# Designing a minibinder against an archaeal hydrogenase maturation protease

The target is an archaeal hydrogenase maturation protease, or possibly one domain of it.

Target sequence: MRSILIFGVGNRILGDDGAGSIAAERLSHLSGEGIEIIDAGTSLYYYLWPLVYEERLPDEIIIMDIMVGEKPGTLHLLDFPQMGKGFLSTHLFPDTDLFRRISGRNVSIKFLLCEVGEYEKIFTENLSENGRCCVEKMVDFIENYIKKIK

The starting binder has 75 residues and meets the target with two helices.

Starting sequence: MSKEEKIKKIIKLFLKLVDQKEENIKRIKEKAQFILSKENPTIDDLELALAYGKMIAREFEEMYEIFEYNVKRVE

Structure prediction before any mutation:
Amino acid sequence: MRSILIFGVGNRILGDDGAGSIAAERLSHLSGEGIEIIDAGTSLYYYLWPLVYEERLPDEIIIMDIMVGEKPGTLHLLDFPQMGKGFLSTHLFPDTDLFRRISGRNVSIKFLLCEVGEYEKIFTENLSENGRCCVEKMVDFIENYIKKIK
Amino acid sequence: MSKEEKIKKIIKLFLKLVDQKEENIKRIKEKAQFILSKENPTIDDLELALAYGKMIAREFEEMYEIFEYNVKRVE
Repeated sequence: MRSILIFGVGNRILGDDGAGSIAAERLSHLSGEGIEIIDAGTSLYYYLWPLVYEERLPDEIIIMDIMVGEKPGTLHLLDFPQMGKGFLSTHLFPDTDLFRRISGRNVSIKFLLCEVGEYEKIFTENLSENGRCCVEKMVDFIENYIKKIK
Repeated sequence: MSKEEKIKKIIKLFLKLVDQKEENIKRIKEKAQFILSKENPTIDDLELALAYGKMIAREFEEMYEIFEYNVKRVE
């Protein structure tokens, strides 16, 4: 069975920035049978770096996040290295060495990115309508993705 | 919202941001303590600890940027 590790990332005190984290929390009940869904929040790289040194790795990693874009609610599924330097979101540090080291061990790394329009570093625990839409879209996508592989 | 209410909201959420960084510092300490508990730690253990240190340094810089952005919006 294909093993898949799914991360939701983002900071819930920065409004829409938290959408990926919220989506992962809502999906957490689907963990099991080779599928692990983690609300990584602001700690993504603390989860990823140990994988460089692990004996066994998942077959696939999916990272859920928002991105800046002009068509709110639009989903993109991008493969590393197509993601570029990861400057499409505020949670991805501009250091591709980590992703390259993991990907080089036959791990498929994908970014599920949802456009929310403008990104602002505004302190708020509230999602905008666009952020709520992105949560629903990312949750729906992952639910369907998991159904196809089980 | 009054200026005073905006200031208090910013400080309250800044404290939550600090709490998030404290959580990641705990991850660094736990990793270091785990390495110390090993009979035969490796260079890979040290490289991982260095990566954690690098990450938290970048997170504190981001914390300042977020706080500064929100302070400037009070006006």

The target's site includes a helical patch (Tyr45, Tyr46, Tyr47, Trp49, Pro50 and Tyr53) and loops carrying Asn11, Ile13, Leu14, Thr42, Ser43 and Glu120 through Glu125. All structures and binding changes here are computed predictions, not experimental observations. Mutations are always in the binder, and each variant is compared with the working design, the best one so far.

1. Which better describes the Lys16→Glu, Glu59→His variant: a stronger predicted binder than the working design, or a weaker one? A much weaker one. On the first helix, Lys16 forms a salt bridge with target Glu125, whereas glutamate puts like charges together. On the second, histidine loses Glu59's hydrogen bond to target Tyr46. Either change could contribute.

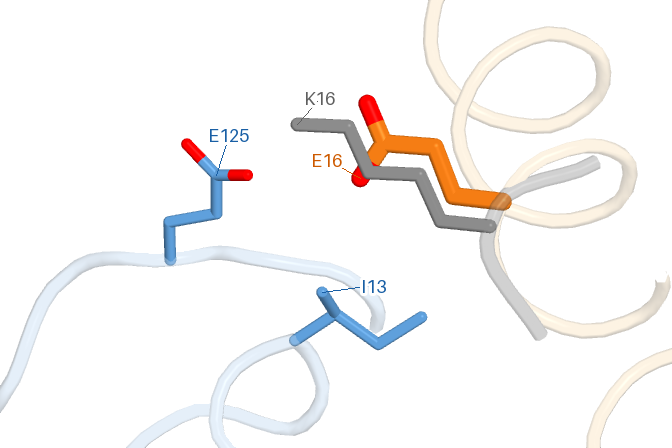
Lys16→Glu beside target Ile13 and Glu125, with the old side chain gray, the new one orange and target residues blue. In every panel, a dashed line is a polar contact in that particular model; a bond that most other predictions lack is treated as absent in the text.

2. Would swapping the working design for the Leu48→Met, Ile66→Gln variant improve predicted binding? No, it is a large setback. Leu48, on the second helix, rests against target Trp49, Pro50 and Tyr53, while methionine only grazes Trp49. Further along, Ile66 touches target Leu14, Lys121 and Phe123, and polar glutamine keeps only Leu14. Lost hydrophobic contact is a likely cause.

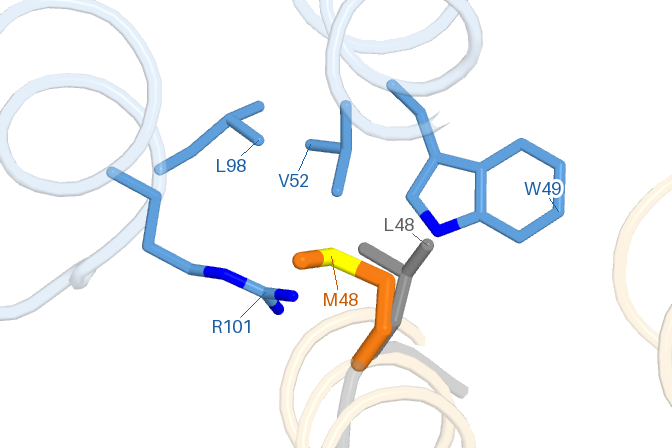
Leu48→Met with target Trp49, Val52, Leu98 and Arg101, the old binder overlaid on the new pose.

3. Does Lys16→Trp with Tyr69→His improve predicted binding, or is it a liability? It's a serious liability. Tryptophan still touches target Ile13 and Glu125 but cannot form a salt bridge. Near the end of the second helix, Tyr69 lies against target Lys121, which the smaller histidine hardly reaches.

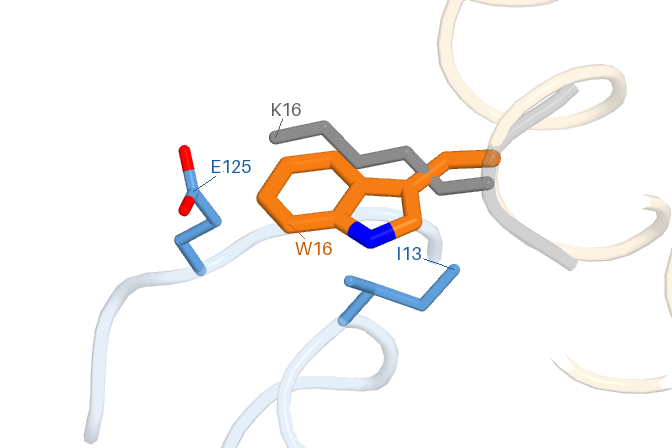
Lys16→Trp with target Ile13 and Glu125.

4. Is the Arg27→Lys, Tyr69→Val variant predicted to bind more strongly or more weakly? More weakly. Lysine preserves Arg27's contact from the first helix to target Tyr46, but valine only brushes target Lys121 and Ile122. Binder Tyr52 also loses its hydrogen bond to the backbone of target Tyr46.

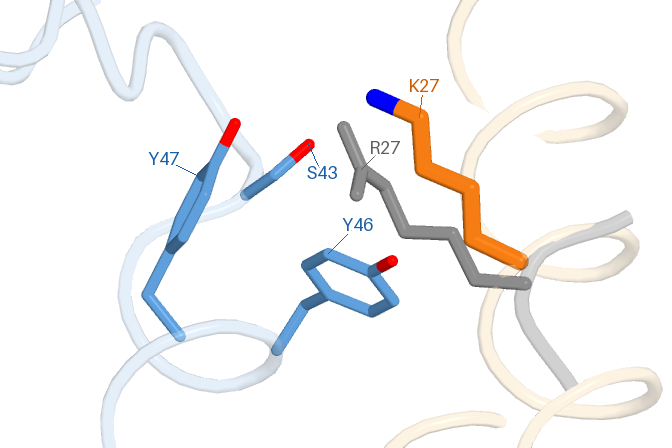
Arg27→Lys with target Ser43, Tyr46 and Tyr47.

5. Would adopting Leu48→Ser with Tyr52→Leu improve the prediction? No, it is a setback. Serine retains target Trp49 but gives up Pro50 and Tyr53. A helical turn away, leucine lacks the hydroxyl that lets Tyr52 bond to the backbone of target Tyr46, and it settles against Trp49 instead. The smaller pair seems to cover this aromatic patch less well.

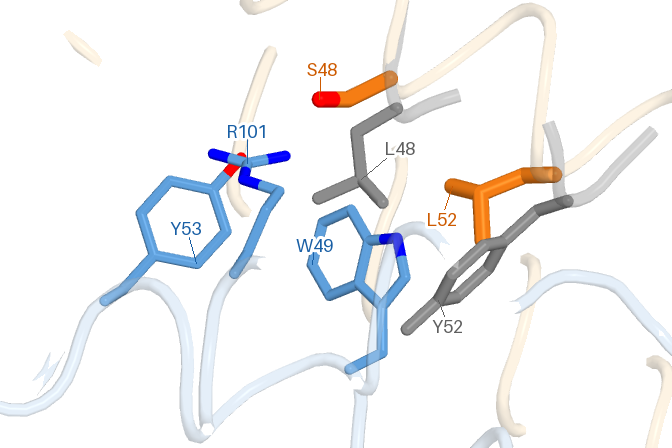
Leu48→Ser and Tyr52→Leu with target Trp49, Tyr53 and Arg101, the old binder overlaid on the new pose.

6. Does Leu17→Val with Tyr69→Glu help or hurt modelled binding? It hurts badly. Valine keeps Leu17's contacts from the first helix to target Ile13 and Phe123. Glutamate makes little contact with target Lys121 despite their opposite charges, suggesting that charge is no substitute for a broad ring along the lysine's side chain.

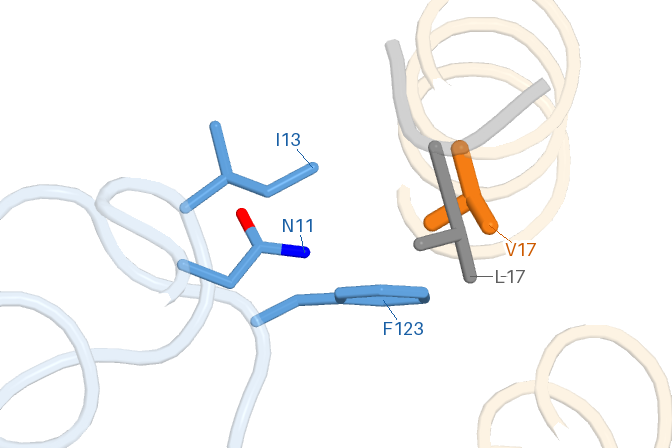
Leu17→Val with target Asn11, Ile13 and Phe123.

7. Which describes the Ile66→Glu, Asn70→Arg variant: a stronger predicted binder or a weaker one? A far weaker one. Glutamate gives up Ile66's hydrophobic contacts. Asn70 hydrogen-bonds to the backbone of target Lys121 and Phe123, while the longer arginine keeps only the Lys121 bond. Binder Ile10 and Phe14 also lose touch with target Phe123, so the fit around that ring appears disrupted.

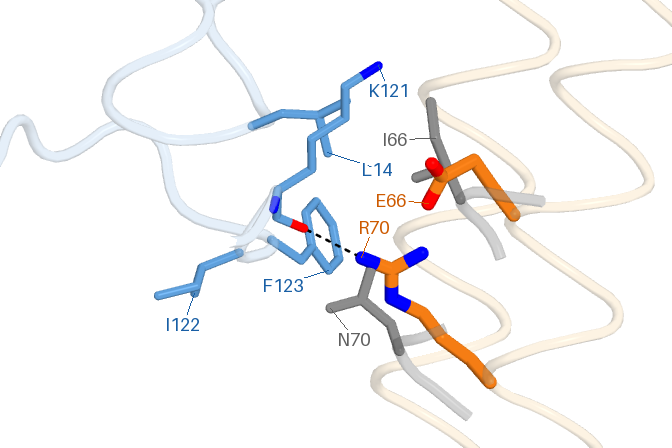
Asn70→Arg and Ile66→Glu with target Leu14, Lys121, Ile122 and Phe123.

8. Would switching to the Asn24→Trp, Glu62→Gln variant improve predicted binding? No, it is a step back. Tryptophan touches target Ser43 and Tyr46 but loses Asn24's hydrogen bond to Ser43. Position 62, previously without a steady contact, just skims target Thr90. Binder Glu59 also loses its bond to target Tyr46, perhaps because the bulky ring crowds the area.

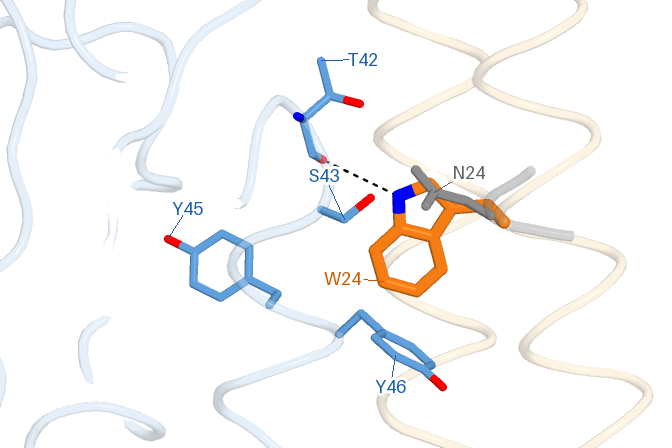
Asn24→Trp with target Thr42, Ser43, Tyr45 and Tyr46.

9. Is Leu13→Arg with Ile28→Leu a predicted asset or a liability? It's a liability. Arginine gains a hydrogen bond to the backbone of target Phe123 but drops Leu13's contact with target Glu125. Further along the first helix, leucine largely loses Ile28's hold on target Tyr46. Binder Asn24 and Tyr52 lose contacts with that tyrosine too.

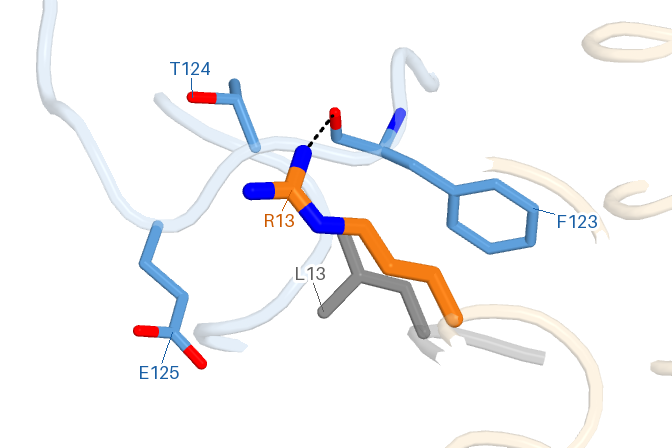
Leu13→Arg with target Phe123, Thr124 and Glu125.

10. Is the Asn24→Gln, Glu59→Asp variant a stronger or a weaker predicted binder? Neither; it is about equivalent. Glutamine hydrogen-bonds to target Thr42 in place of Ser43, and aspartate preserves the bond to target Tyr46. Each keeps its predecessor's functional group, which may explain the tolerance. The working design stays unchanged.

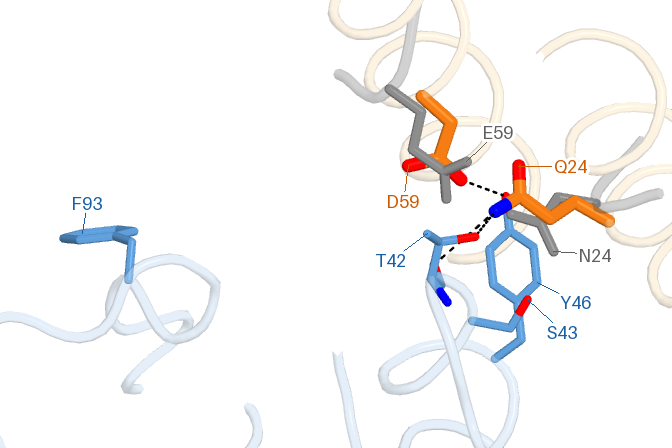
Asn24→Gln and Glu59→Asp with target Thr42, Ser43, Tyr46 and Phe93.

11. Would taking up Leu13→Glu with Glu47→Arg improve the prediction? No, it is a major setback. Glu13 still touches target Phe123, but it brings charge to a hydrophobic cluster and loses contact with target Glu125. On the second helix, Glu47 accepts a hydrogen bond from target Tyr53, whereas arginine finds no lasting partner.

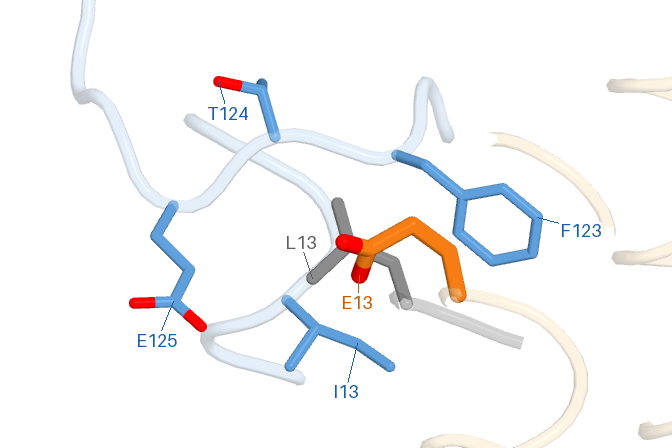
Leu13→Glu with target Ile13, Phe123, Thr124 and Glu125.

12. Does Leu17→Ala with Glu47→Ile improve predicted binding or impair it? It impairs it greatly. Alanine is too short to reach target Phe123 and scarcely meets target Ile13. Isoleucine cannot hydrogen-bond to target Tyr53 and has no stable contact. Both parts of the site therefore lose something.

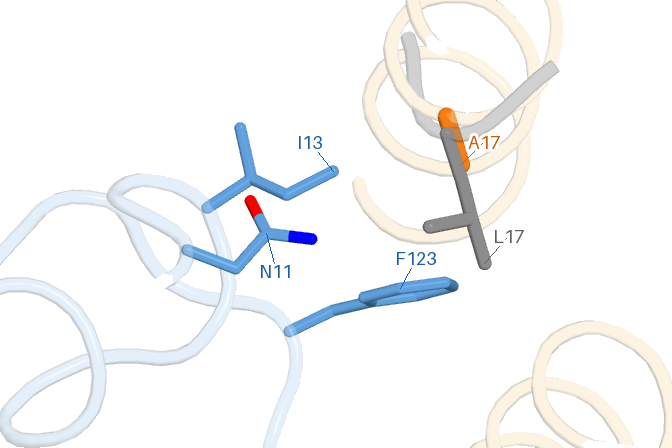
Leu17→Ala with target Asn11, Ile13 and Phe123.

13. Which describes the Lys16→Asn, Leu17→Phe variant: stronger or weaker in the model? Neither; it binds about equally and is not carried forward. Asparagine keeps target Ile13 but loses the salt bridge to Glu125, while phenylalanine maintains contact with target Ile13 and Phe123. The salt bridge thus seems dispensable here, although the larger ring could be compensating.

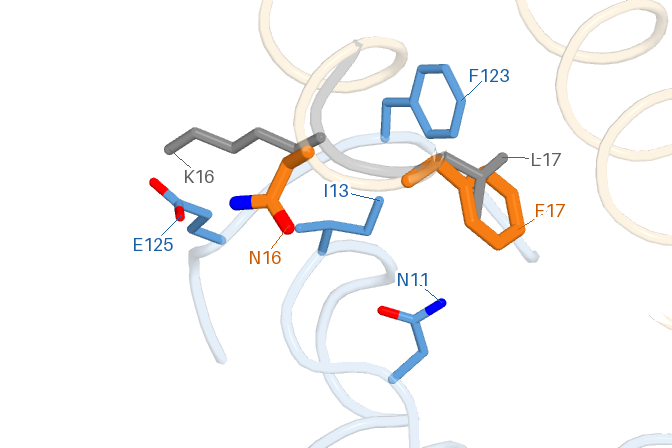
Leu17→Phe and Lys16→Asn with target Asn11, Ile13, Phe123 and Glu125.

14. Would moving to the Leu17→Trp, Asn70→Glu variant improve expected binding? No, it is a setback. Tryptophan still reaches target Ile13 and Phe123, though binder Phe14 loses contact with the latter. Glutamate keeps the backbone bond to target Phe123 but not to Lys121, plausibly because it cannot both donate and accept as asparagine's amide does.

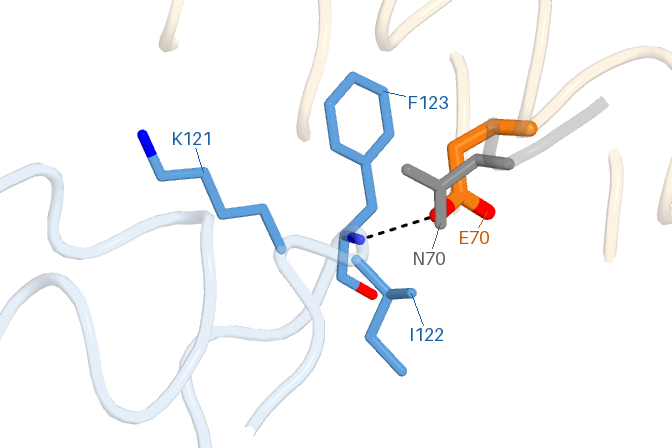
Asn70→Glu with target Lys121, Ile122 and Phe123.

15. Does Glu47→Trp with Glu59→Gln improve predicted binding, or is it a liability? It's a severe liability. Tryptophan replaces the hydrogen bond to target Tyr53 with a glancing contact, and glutamine leaves target Tyr46. Charged carboxylates are strong acceptors for tyrosine hydroxyls, which may be why these uncharged substitutes fall short.

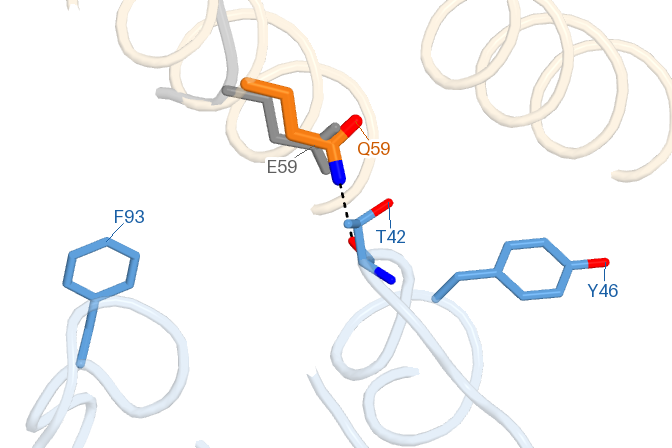
Glu59→Gln with target Thr42, Tyr46 and Phe93.

16. Is the Ile10→Val, Lys31→Gln variant a stronger predicted binder or a weaker one? A stronger one, and it becomes the working design. Both positions lie on the first helix. Valine touches target Phe123 as isoleucine does, and neither residue at position 31 has a steady target contact. The contacts do not explain the gain.

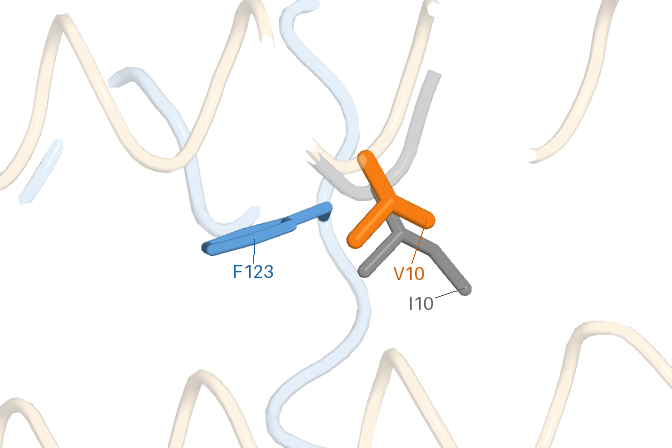
Ile10→Val with target Phe123.

17. Would swapping this working design for the Val10→Glu, Glu59→Thr variant improve the prediction? No, it is a setback. Glutamate still touches target Phe123 but places a charge against its nonpolar ring. The short threonine loses target Tyr46, as do binder Asn24 and Ile28. A new hydrogen bond from binder Glu30 to that tyrosine apparently does not make up the difference.

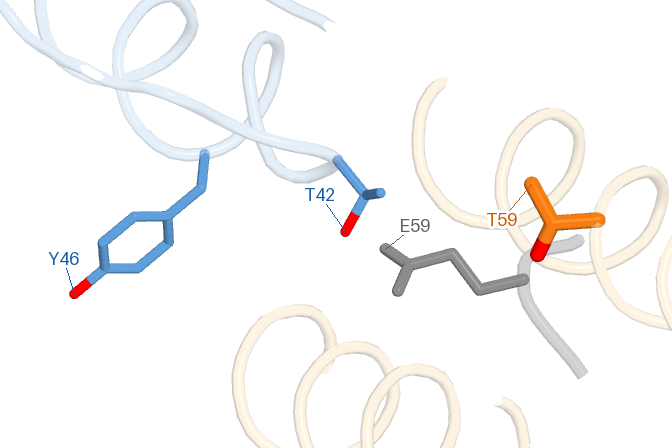
Glu59→Thr with target Thr42 and Tyr46.

18. Does Lys9→His with Met55→Ile help or hurt predicted binding? It helps, and both mutations join the working design. On the first helix, Lys9 only grazes target Phe123, whereas histidine hydrogen-bonds to its backbone. On the second, Met55 contacts target Tyr45 and Tyr46 in the preceding design, and branched isoleucine reaches Trp49 as well. Either gain could be responsible.

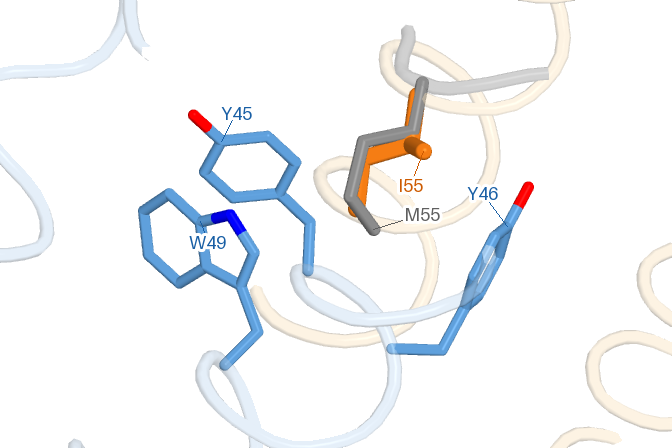
Met55→Ile with target Tyr45, Tyr46 and Trp49.

19. Which describes the Arg27→Met, Arg73→Gln variant: a stronger predicted binder or a weaker one? A weaker one. In the working design, Arg27 touches target Ser43, Tyr46 and Tyr47 and hydrogen-bonds to Tyr47. Methionine retains the ring contacts but loses Ser43 and the bond. Gln73 still meets target Ile122, as Arg73 does.

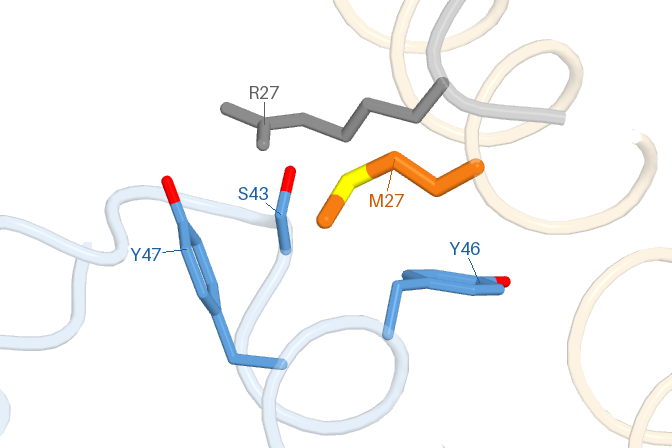
Arg27→Met with target Ser43, Tyr46 and Tyr47.

The best design overall is variant 18, carrying Lys9→His, Ile10→Val, Lys31→Gln and Met55→Ile. It is predicted to bind better than the starting design, and its interface is modelled with confidence.

Final sequence: MSKEEKIKHVIKLFLKLVDQKEENIKRIKEQAQFILSKENPTIDDLELALAYGKIIAREFEEMYEIFEYNVKRVE

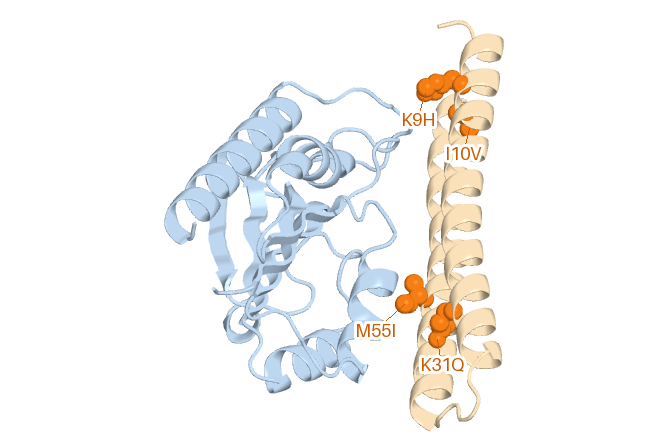
The final complex, with the target pale blue, the binder pale orange and side chains that differ from the start as orange spheres.

## What this target wants from a binder

Because the mutations come in pairs, preferences at single positions are inferences. Around target Ile13, Leu14 and Phe123, the predictions favor hydrophobic side chains: binder Val10, Leu13, Phe14, Ile66 and leucine or phenylalanine at 17. Along the adjoining target loop, they favor His9 and Asn70 for backbone hydrogen bonds, and Tyr69 against target Lys121.

At the target's tyrosine-rich helical patch, they favor binder Ile28, Leu48, Tyr52 and Ile55 for close packing. Polar partners complete the fit: an amide at binder position 24, Arg27, Glu47 for target Tyr53, and an acidic residue at 59 for target Tyr46.

The predictions argue against charges at binder positions 10, 13 and 66, an acid at 16 facing target Glu125, small residues at 17 or 69, and tryptophan at 16, 17, 24 or 47.